# Refining a nanobody against a DUF6933 protein

The target is a DUF6933 domain-containing protein from Flavobacteriaceae, and the sequence used here may be a single domain of it.

Target sequence: MTEIFTTKKLEKIIKKKIDSQTIELENIFGKWNASVLFIAKKKYLIFVNAKTFYSVIIPQFSTKDLDKISELFLENFHAQLNFEKISLDFDLLKQNIGELRFRQTDNDKKVTGIINYYISKIDYLKYDYEIFNSMVIREMTKKLNITPFKQLNWKLPNEVMSEIIKTTSV

The binder is a nanobody (VHH) of 118 residues, numbered sequentially along the chain rather than by an antibody scheme.

Starting design: QVQLVESGGGLVRPGGSLRLSCAASGSISSFKAVGWYRQAPGKQRELVARIFADGPIGYADSVKGRFTISRDNAKNAVYLQMNSLKPEDTAVYYCNAVGETGYYSSYWGQGTQVTVSS

Structure prediction before any mutation:
């Protein structure tokens, strides 16, 4: 299982999915924080990994997708890794991620600050595009994942994600 | 594929200066970032300095104020000016370049030895 801590903005949208029970689970990726963003009046989910600042976007999300959200996250995370040429076997990724458990915010101001910065960056980038198909979303997400951070010792999120994957799996 | 070749290492006394050079076989302006790592014996490789294509520069805290990274796009070269050298700076220094596509376009030189000793 993978714990996803939600911003208050996302919590309001997926309130029925919020699980208040805490369980301690460990996997190589650790926890994520998630929020909602809007592109061309359509709803998207953004997930940011707390260790790496790696981001994953689920395009055009609706509440009827809640029952399959773990599959959507897994598919979009794997697709984003492949787009950025980070190799990981899908079954290994599925084993590590498992089911998503959405929580109220963990008050991690570092990661929510990164989410807000990424949302602002998307607000600028979207004006470079006329349509927002899945490939455009992969490209915009990649631009987030190559953003340098002092908190990552001037490494890129995709570099740190790649290092975690290489260190702990094949 | 791009090759990176370091030069300018050597033996220097504490408080001295060295200038490292990294020559690239291709255009360094095409990379997201170019920079320097170092590895001391028995230690993990650490980032020392990095310059990004859009201008920002990052330094490790241990070298900030003493080391200066620069690049010359016309010569396809990256430089590390190392001043006020300390014995703790003794390491093999590696040039590194990363592209937009992540690990697949991460390139490393073979390294140049820097020794700071009385």

The site combines helices and loops. It includes target residues F83 to I86, a stretch carrying K142, I146, P148, K150, W154 and L156, and helical N158, E159 and S162, so hydrophobic side chains lie among charges of both signs. Every structure and binding outcome described here is computed, not measured.

At the start, binder K32 in CDR1 rests against target I146 and L156. Binder R50 and F52 in CDR2 meet the region around target W154, while CDR3 reaches target K85, E159, S162 and K166. Each round mutates the current lead, meaning the best design so far, and is compared with it.

## Round 1: S105G

S105G leaves predicted binding essentially unchanged. This CDR3 position makes no lasting target contact as either serine or glycine. Binder T101 gains a backbone hydrogen bond to target N158, but no overall advantage follows, and the starting design remains the current lead.

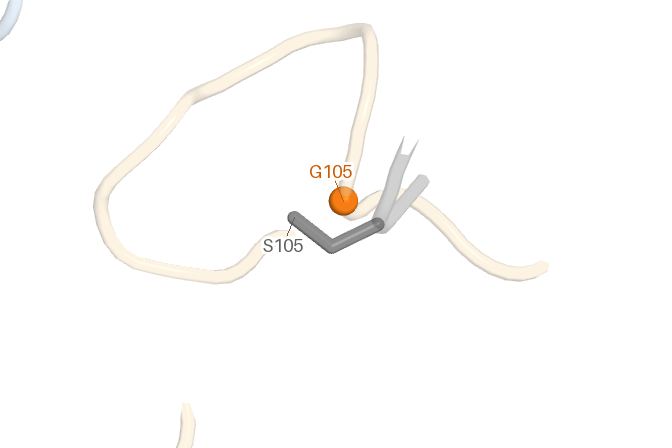
S105G, with no target residue near enough to draw; close-ups show the old side chain in gray, the new one in orange and target residues in blue. Only one of the repeated predictions is pictured each time, with dashes for its possible hydrogen bonds; a bond that most other predictions lack is treated as absent in the text.

## Round 2: G58N and V98A

Together, G58N and V98A are predicted to impair binding severely. In the current lead, G58 in CDR2 grazes target W154 and V98 in CDR3 lies against target E159. The variant cannot be placed reliably on the target. Asparagine may crowd a spot suited to glycine, or alanine may leave a gap, but the two effects cannot be separated. Both are dropped.

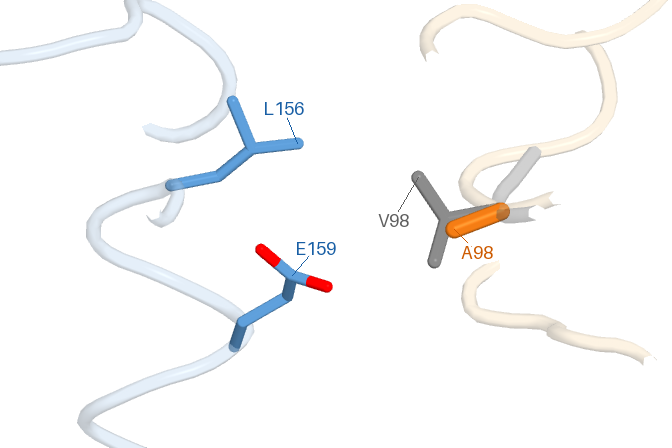
V98A near target L156 and E159, with the variant laid onto the earlier pose.

## Round 3: F52Y

F52Y underperforms in silico. Binder F52 in CDR2 nestles against target P148 and W154, and with tyrosine the binding mode becomes uncertain. The only addition is a hydroxyl group, which suggests that this largely nonpolar patch is particular about shape or polarity. Phenylalanine stays.

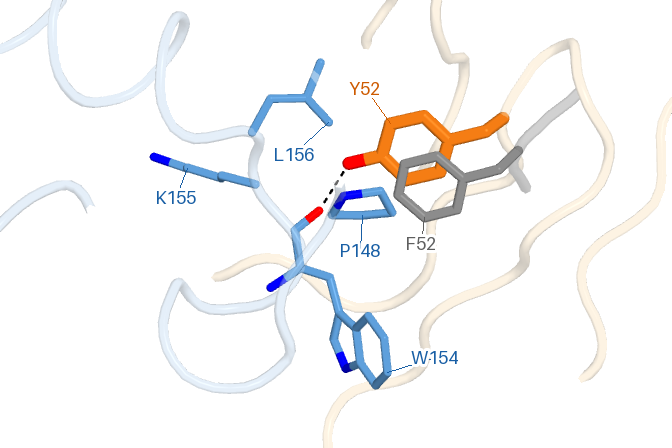
F52Y beside target P148, W154, K155 and L156.

## Round 4: E100R

The predicted effect of E100R is neutral. The CDR3 glutamate only brushes target K142, I146 and N158, and arginine keeps just a faint contact with I146. That a charge reversal matters so little suggests this side chain contributes little here. The mutation is not kept.

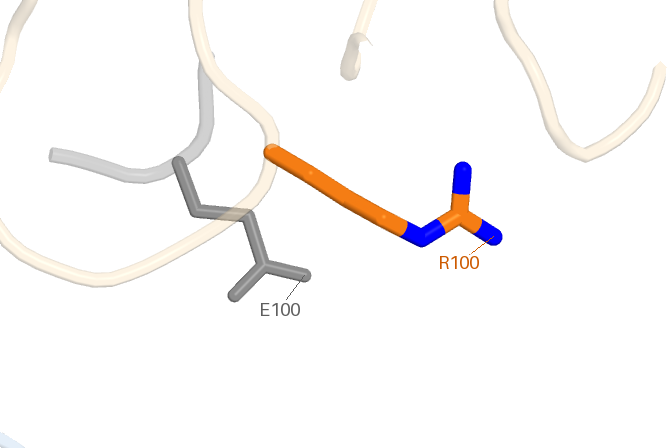
E100R, with the old binder laid onto the new pose and no target residue near enough to draw.

## Round 5: R50L and F52W

With R50L and F52W, predicted binding is much weaker. Binder R50 in CDR2 donates a hydrogen bond to the backbone of target W154 and forms a salt bridge with target E159. A leucine side chain can do neither, and tryptophan may fit poorly where F52 meets target P148 and W154. No dependable placement emerges, and the blame cannot be divided. Both are discarded.

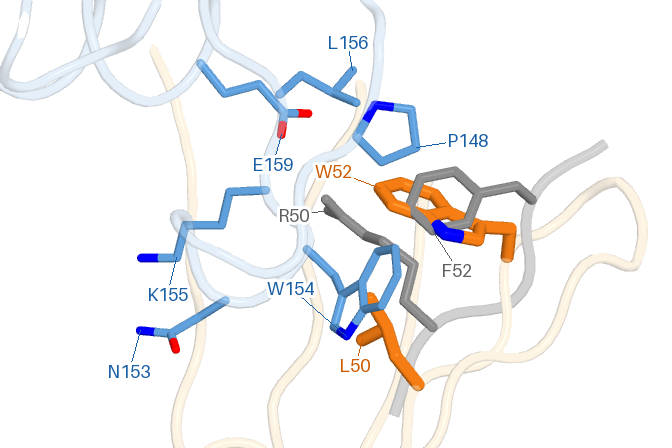
R50L and F52W among target P148, W154, L156 and E159.

## Round 6: G102F

G102F is predicted to diminish binding. The CDR3 glycine sits just within reach of target N158, and the phenylalanine variant has no well-defined pose. The loop may lack room for a side chain here, or may need a backbone conformation that glycine adopts most easily. Glycine is retained.

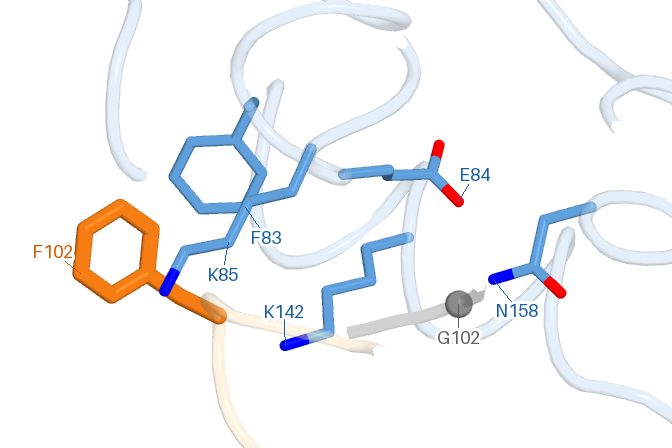
G102F near target F83, E84, K85, K142 and N158, with the variant laid onto the earlier pose.

## Round 7: K32Q and Y103E

The combination of K32Q and Y103E outperforms the current lead in silico. Binder Q32 touches target I146 and L156 as lysine did, but brings no positive charge to that hydrophobic pair. In CDR3, Y103 leans on target S162 and K166, whereas E103 has no persistent partner.

Both mutations make the binder more negative, which may suit a site with several lysines. The contacts alone do not explain the gain, and neither mutation can claim it individually. Both enter the current lead.

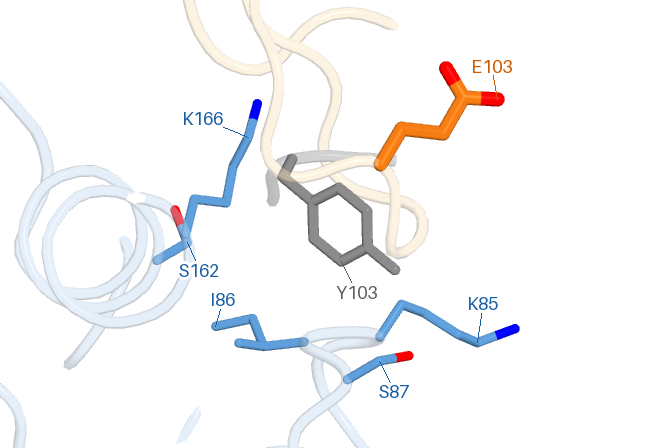
Y103E near target K85, I86, S162 and K166.

## Round 8: R50Y

R50Y has a strongly negative predicted effect. Tyrosine removes the charge that pairs binder R50 with target E159, and its rigid ring is unlikely to reproduce the hydrogen bond to the target W154 backbone. The model finds no convincing pose. Because this is a lone mutation, it points directly to a need for the arginine, which stays.

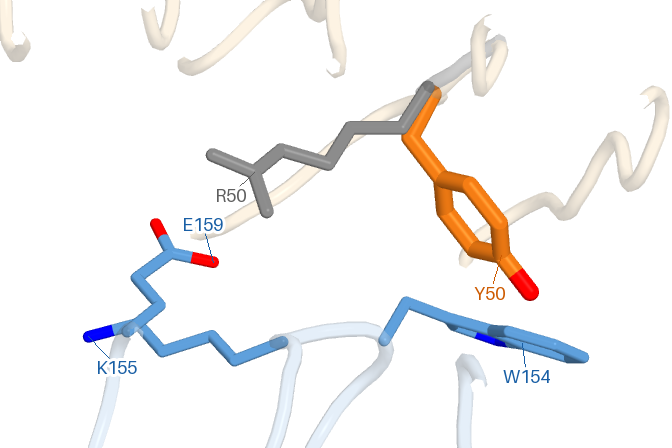
R50Y near target W154, K155 and E159, with the variant laid onto the earlier pose.

## Round 9: F52S

Predicted binding is far weaker with F52S. Binder F52 now contacts target P148, W154 and L156, a surface that small, polar serine cannot cover, and the variant's placement is unreliable. Since the larger tyrosine also fares worse, a close nonpolar fit seems to matter more than size alone. The mutation is set aside.

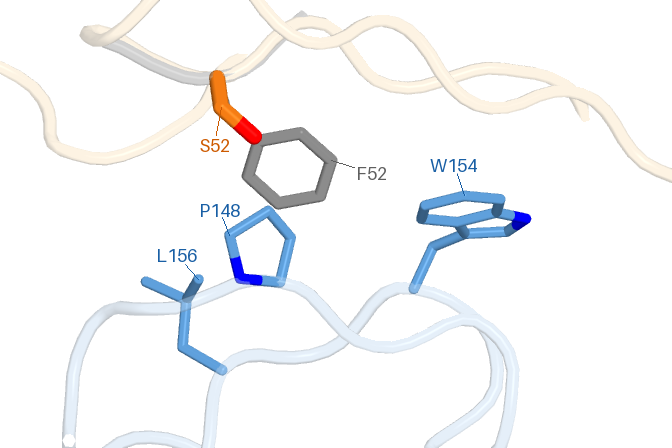
F52S facing target P148, W154 and L156, with the variant laid onto the earlier pose.

## Round 10: Y104F

Y104F performs about as well as the current lead in silico. The CDR3 tyrosine lies against target K85 and I86, while phenylalanine settles against target N158, E159 and S162. Meanwhile, binder E100 loses a salt bridge that it makes with target K142 in the current lead. These changes may offset each other, and the hydroxyl appears dispensable. The mutation is not carried forward.

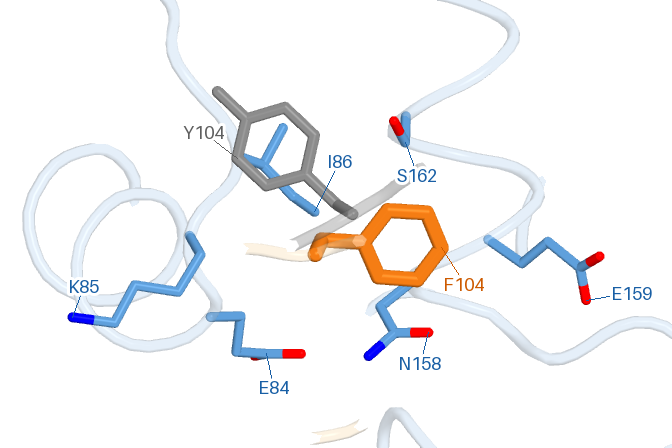
Y104F among target K85, I86, N158, E159 and S162, with the old binder laid onto the new pose.

## Round 11: Q32Y

Q32Y is predicted to improve binding. Tyrosine preserves the CDR1 contacts with target I146 and L156 and adds a hydrogen bond to the I146 backbone. An aromatic ring with a polar tip plausibly suits hydrophobic side chains lying beside an accessible backbone group.

The pose also shifts. Binder E103 now touches target K85 and forms a salt bridge with it, while binder F52 loses contact with target W154 and binder E100 loses its salt bridge to target K142. The benefit may therefore reflect the whole rearrangement. This variant becomes the current lead.

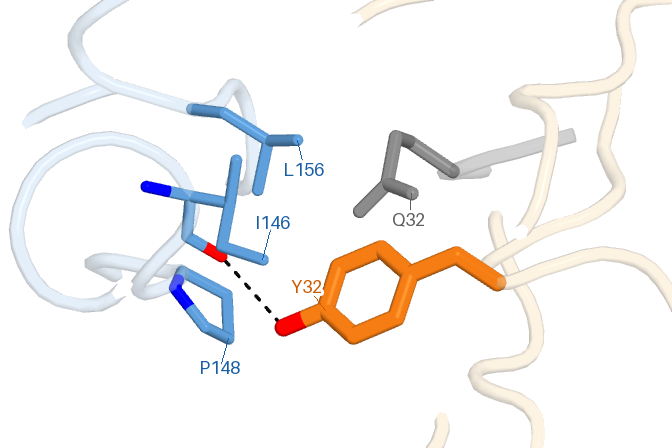
Q32Y beside target I146, P148 and L156.

## Round 12: R50Y

R50Y, now on the Y32 background, again underperforms badly in silico. Even after the shift, binder R50 bonds to the target W154 backbone and pairs with target E159, and without it the complex is poorly defined. The new tyrosine in CDR1 evidently does not compensate, so R50 is kept.

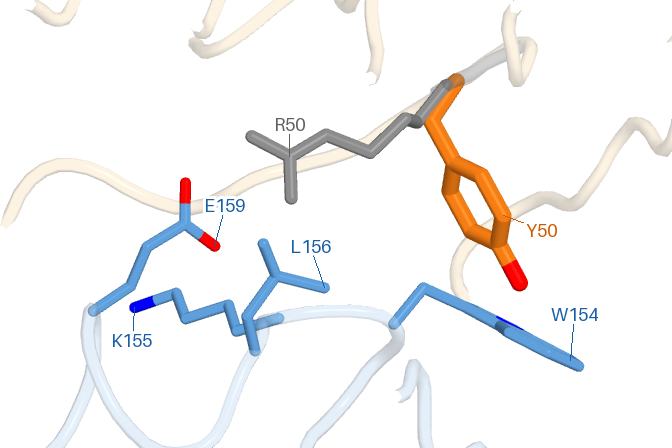
R50Y near target W154, K155, L156 and E159, with the variant laid onto the earlier pose.

## Round 13: R50Y and E103D

Pairing R50Y with E103D is predicted to diminish binding sharply. Besides giving up the arginine's bonds to target W154 and E159, this shortens the binder side chain that forms a salt bridge with target K85. No trustworthy pose results. R50Y alone does comparable harm, so the round reveals little about aspartate except that it offers no rescue. Neither is adopted.

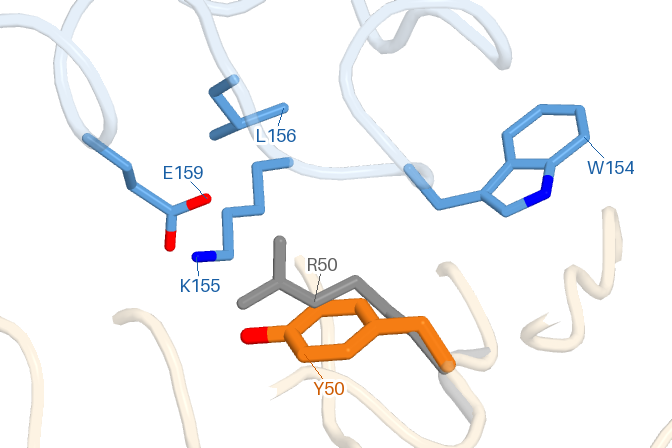
R50Y from this pair near target W154, K155, L156 and E159, with the variant laid onto the earlier pose.

## Round 14: Y104P

Y104P is predicted to boost binding greatly. In the current lead, binder Y104 contacts only target E159, whereas proline tucks against target I86, N158, E159 and S162. Framework residue L47 of the binder also comes to rest on target W154. The gain comes despite two lost salt bridges, binder D61 with target K150 and binder E103 with target K85.

Phenylalanine reaches much the same surface in round 10 without benefit, although on an earlier background. Proline's advantage may therefore lie in its compact ring and restricted backbone, which could hold CDR3 in a shape that fits. It joins the current lead.

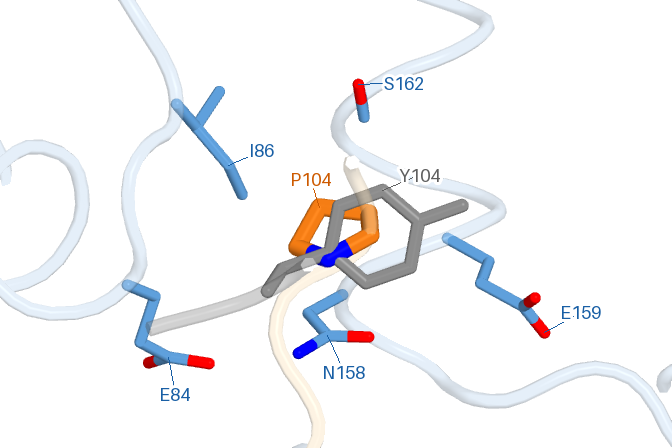
Y104P among target E84, I86, N158, E159 and S162, with the old binder laid onto the new pose.

## Round 15: F52L and G102A

For F52L with G102A, the predicted effect is heavily negative. In the current lead, binder F52 lies against target P148, and binder G102 makes a backbone hydrogen bond to target N158. The variant cannot be positioned with any certainty. Leucine lacks the flat ring and alanine may disturb the loop, so either could be responsible. Both are left out.

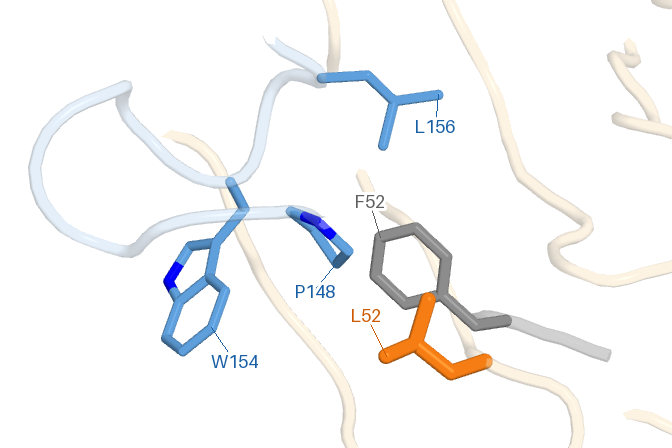
F52L near target P148, W154 and L156.

## The resulting design

The best design overall comes from round 14 and differs from the start by K32Y, Y103E and Y104P. Its predicted binding is much stronger than that of the starting design, and its interface is modelled with confidence.

Final design: QVQLVESGGGLVRPGGSLRLSCAASGSISSFYAVGWYRQAPGKQRELVARIFADGPIGYADSVKGRFTISRDNAKNAVYLQMNSLKPEDTAVYYCNAVGETGEPSSYWGQGTQVTVSS

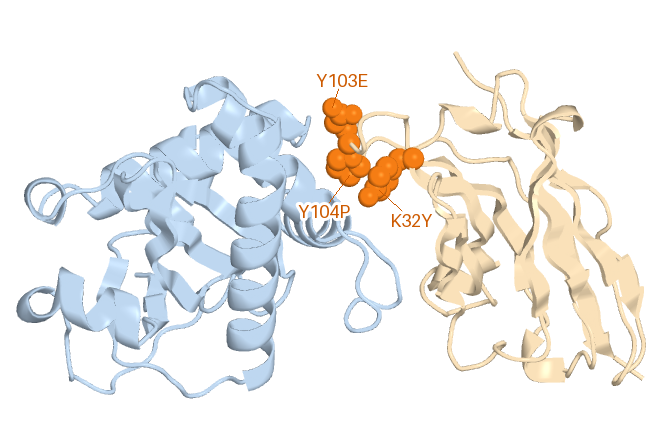
The final complex, with the target in pale blue, the binder in pale orange and the side chains that differ from the start as orange spheres.

## What this target wants from a binder

The predictions favor arginine at binder position 50, bridging the target W154 backbone and E159, and phenylalanine at 52, against target P148. At 32 they favor tyrosine, which covers target I146 and L156 and bonds to the backbone. Binder L47 and the Y59 backbone complete the contacts around target W154.

In CDR3, the models prefer a compact proline at 104 against target I86, N158, E159 and S162, with glycine at 102. The backbones of binder T101 and G102 bond to target K142 and N158, respectively. Binder E103 ends up against target E84 and K85 and in a salt bridge with target K142, although its own contribution is never isolated.

The predictions argue against replacing R50 or F52, adding bulk at 102, or combining G58N with V98A. The mutations tried at 100 and 105 make little difference, and binder K64 remains near the like charge of target K150, untested. Overall, the models favor a preserved arginine anchor, closely fitting rings and backbone hydrogen bonds, while the other salt bridges come and go.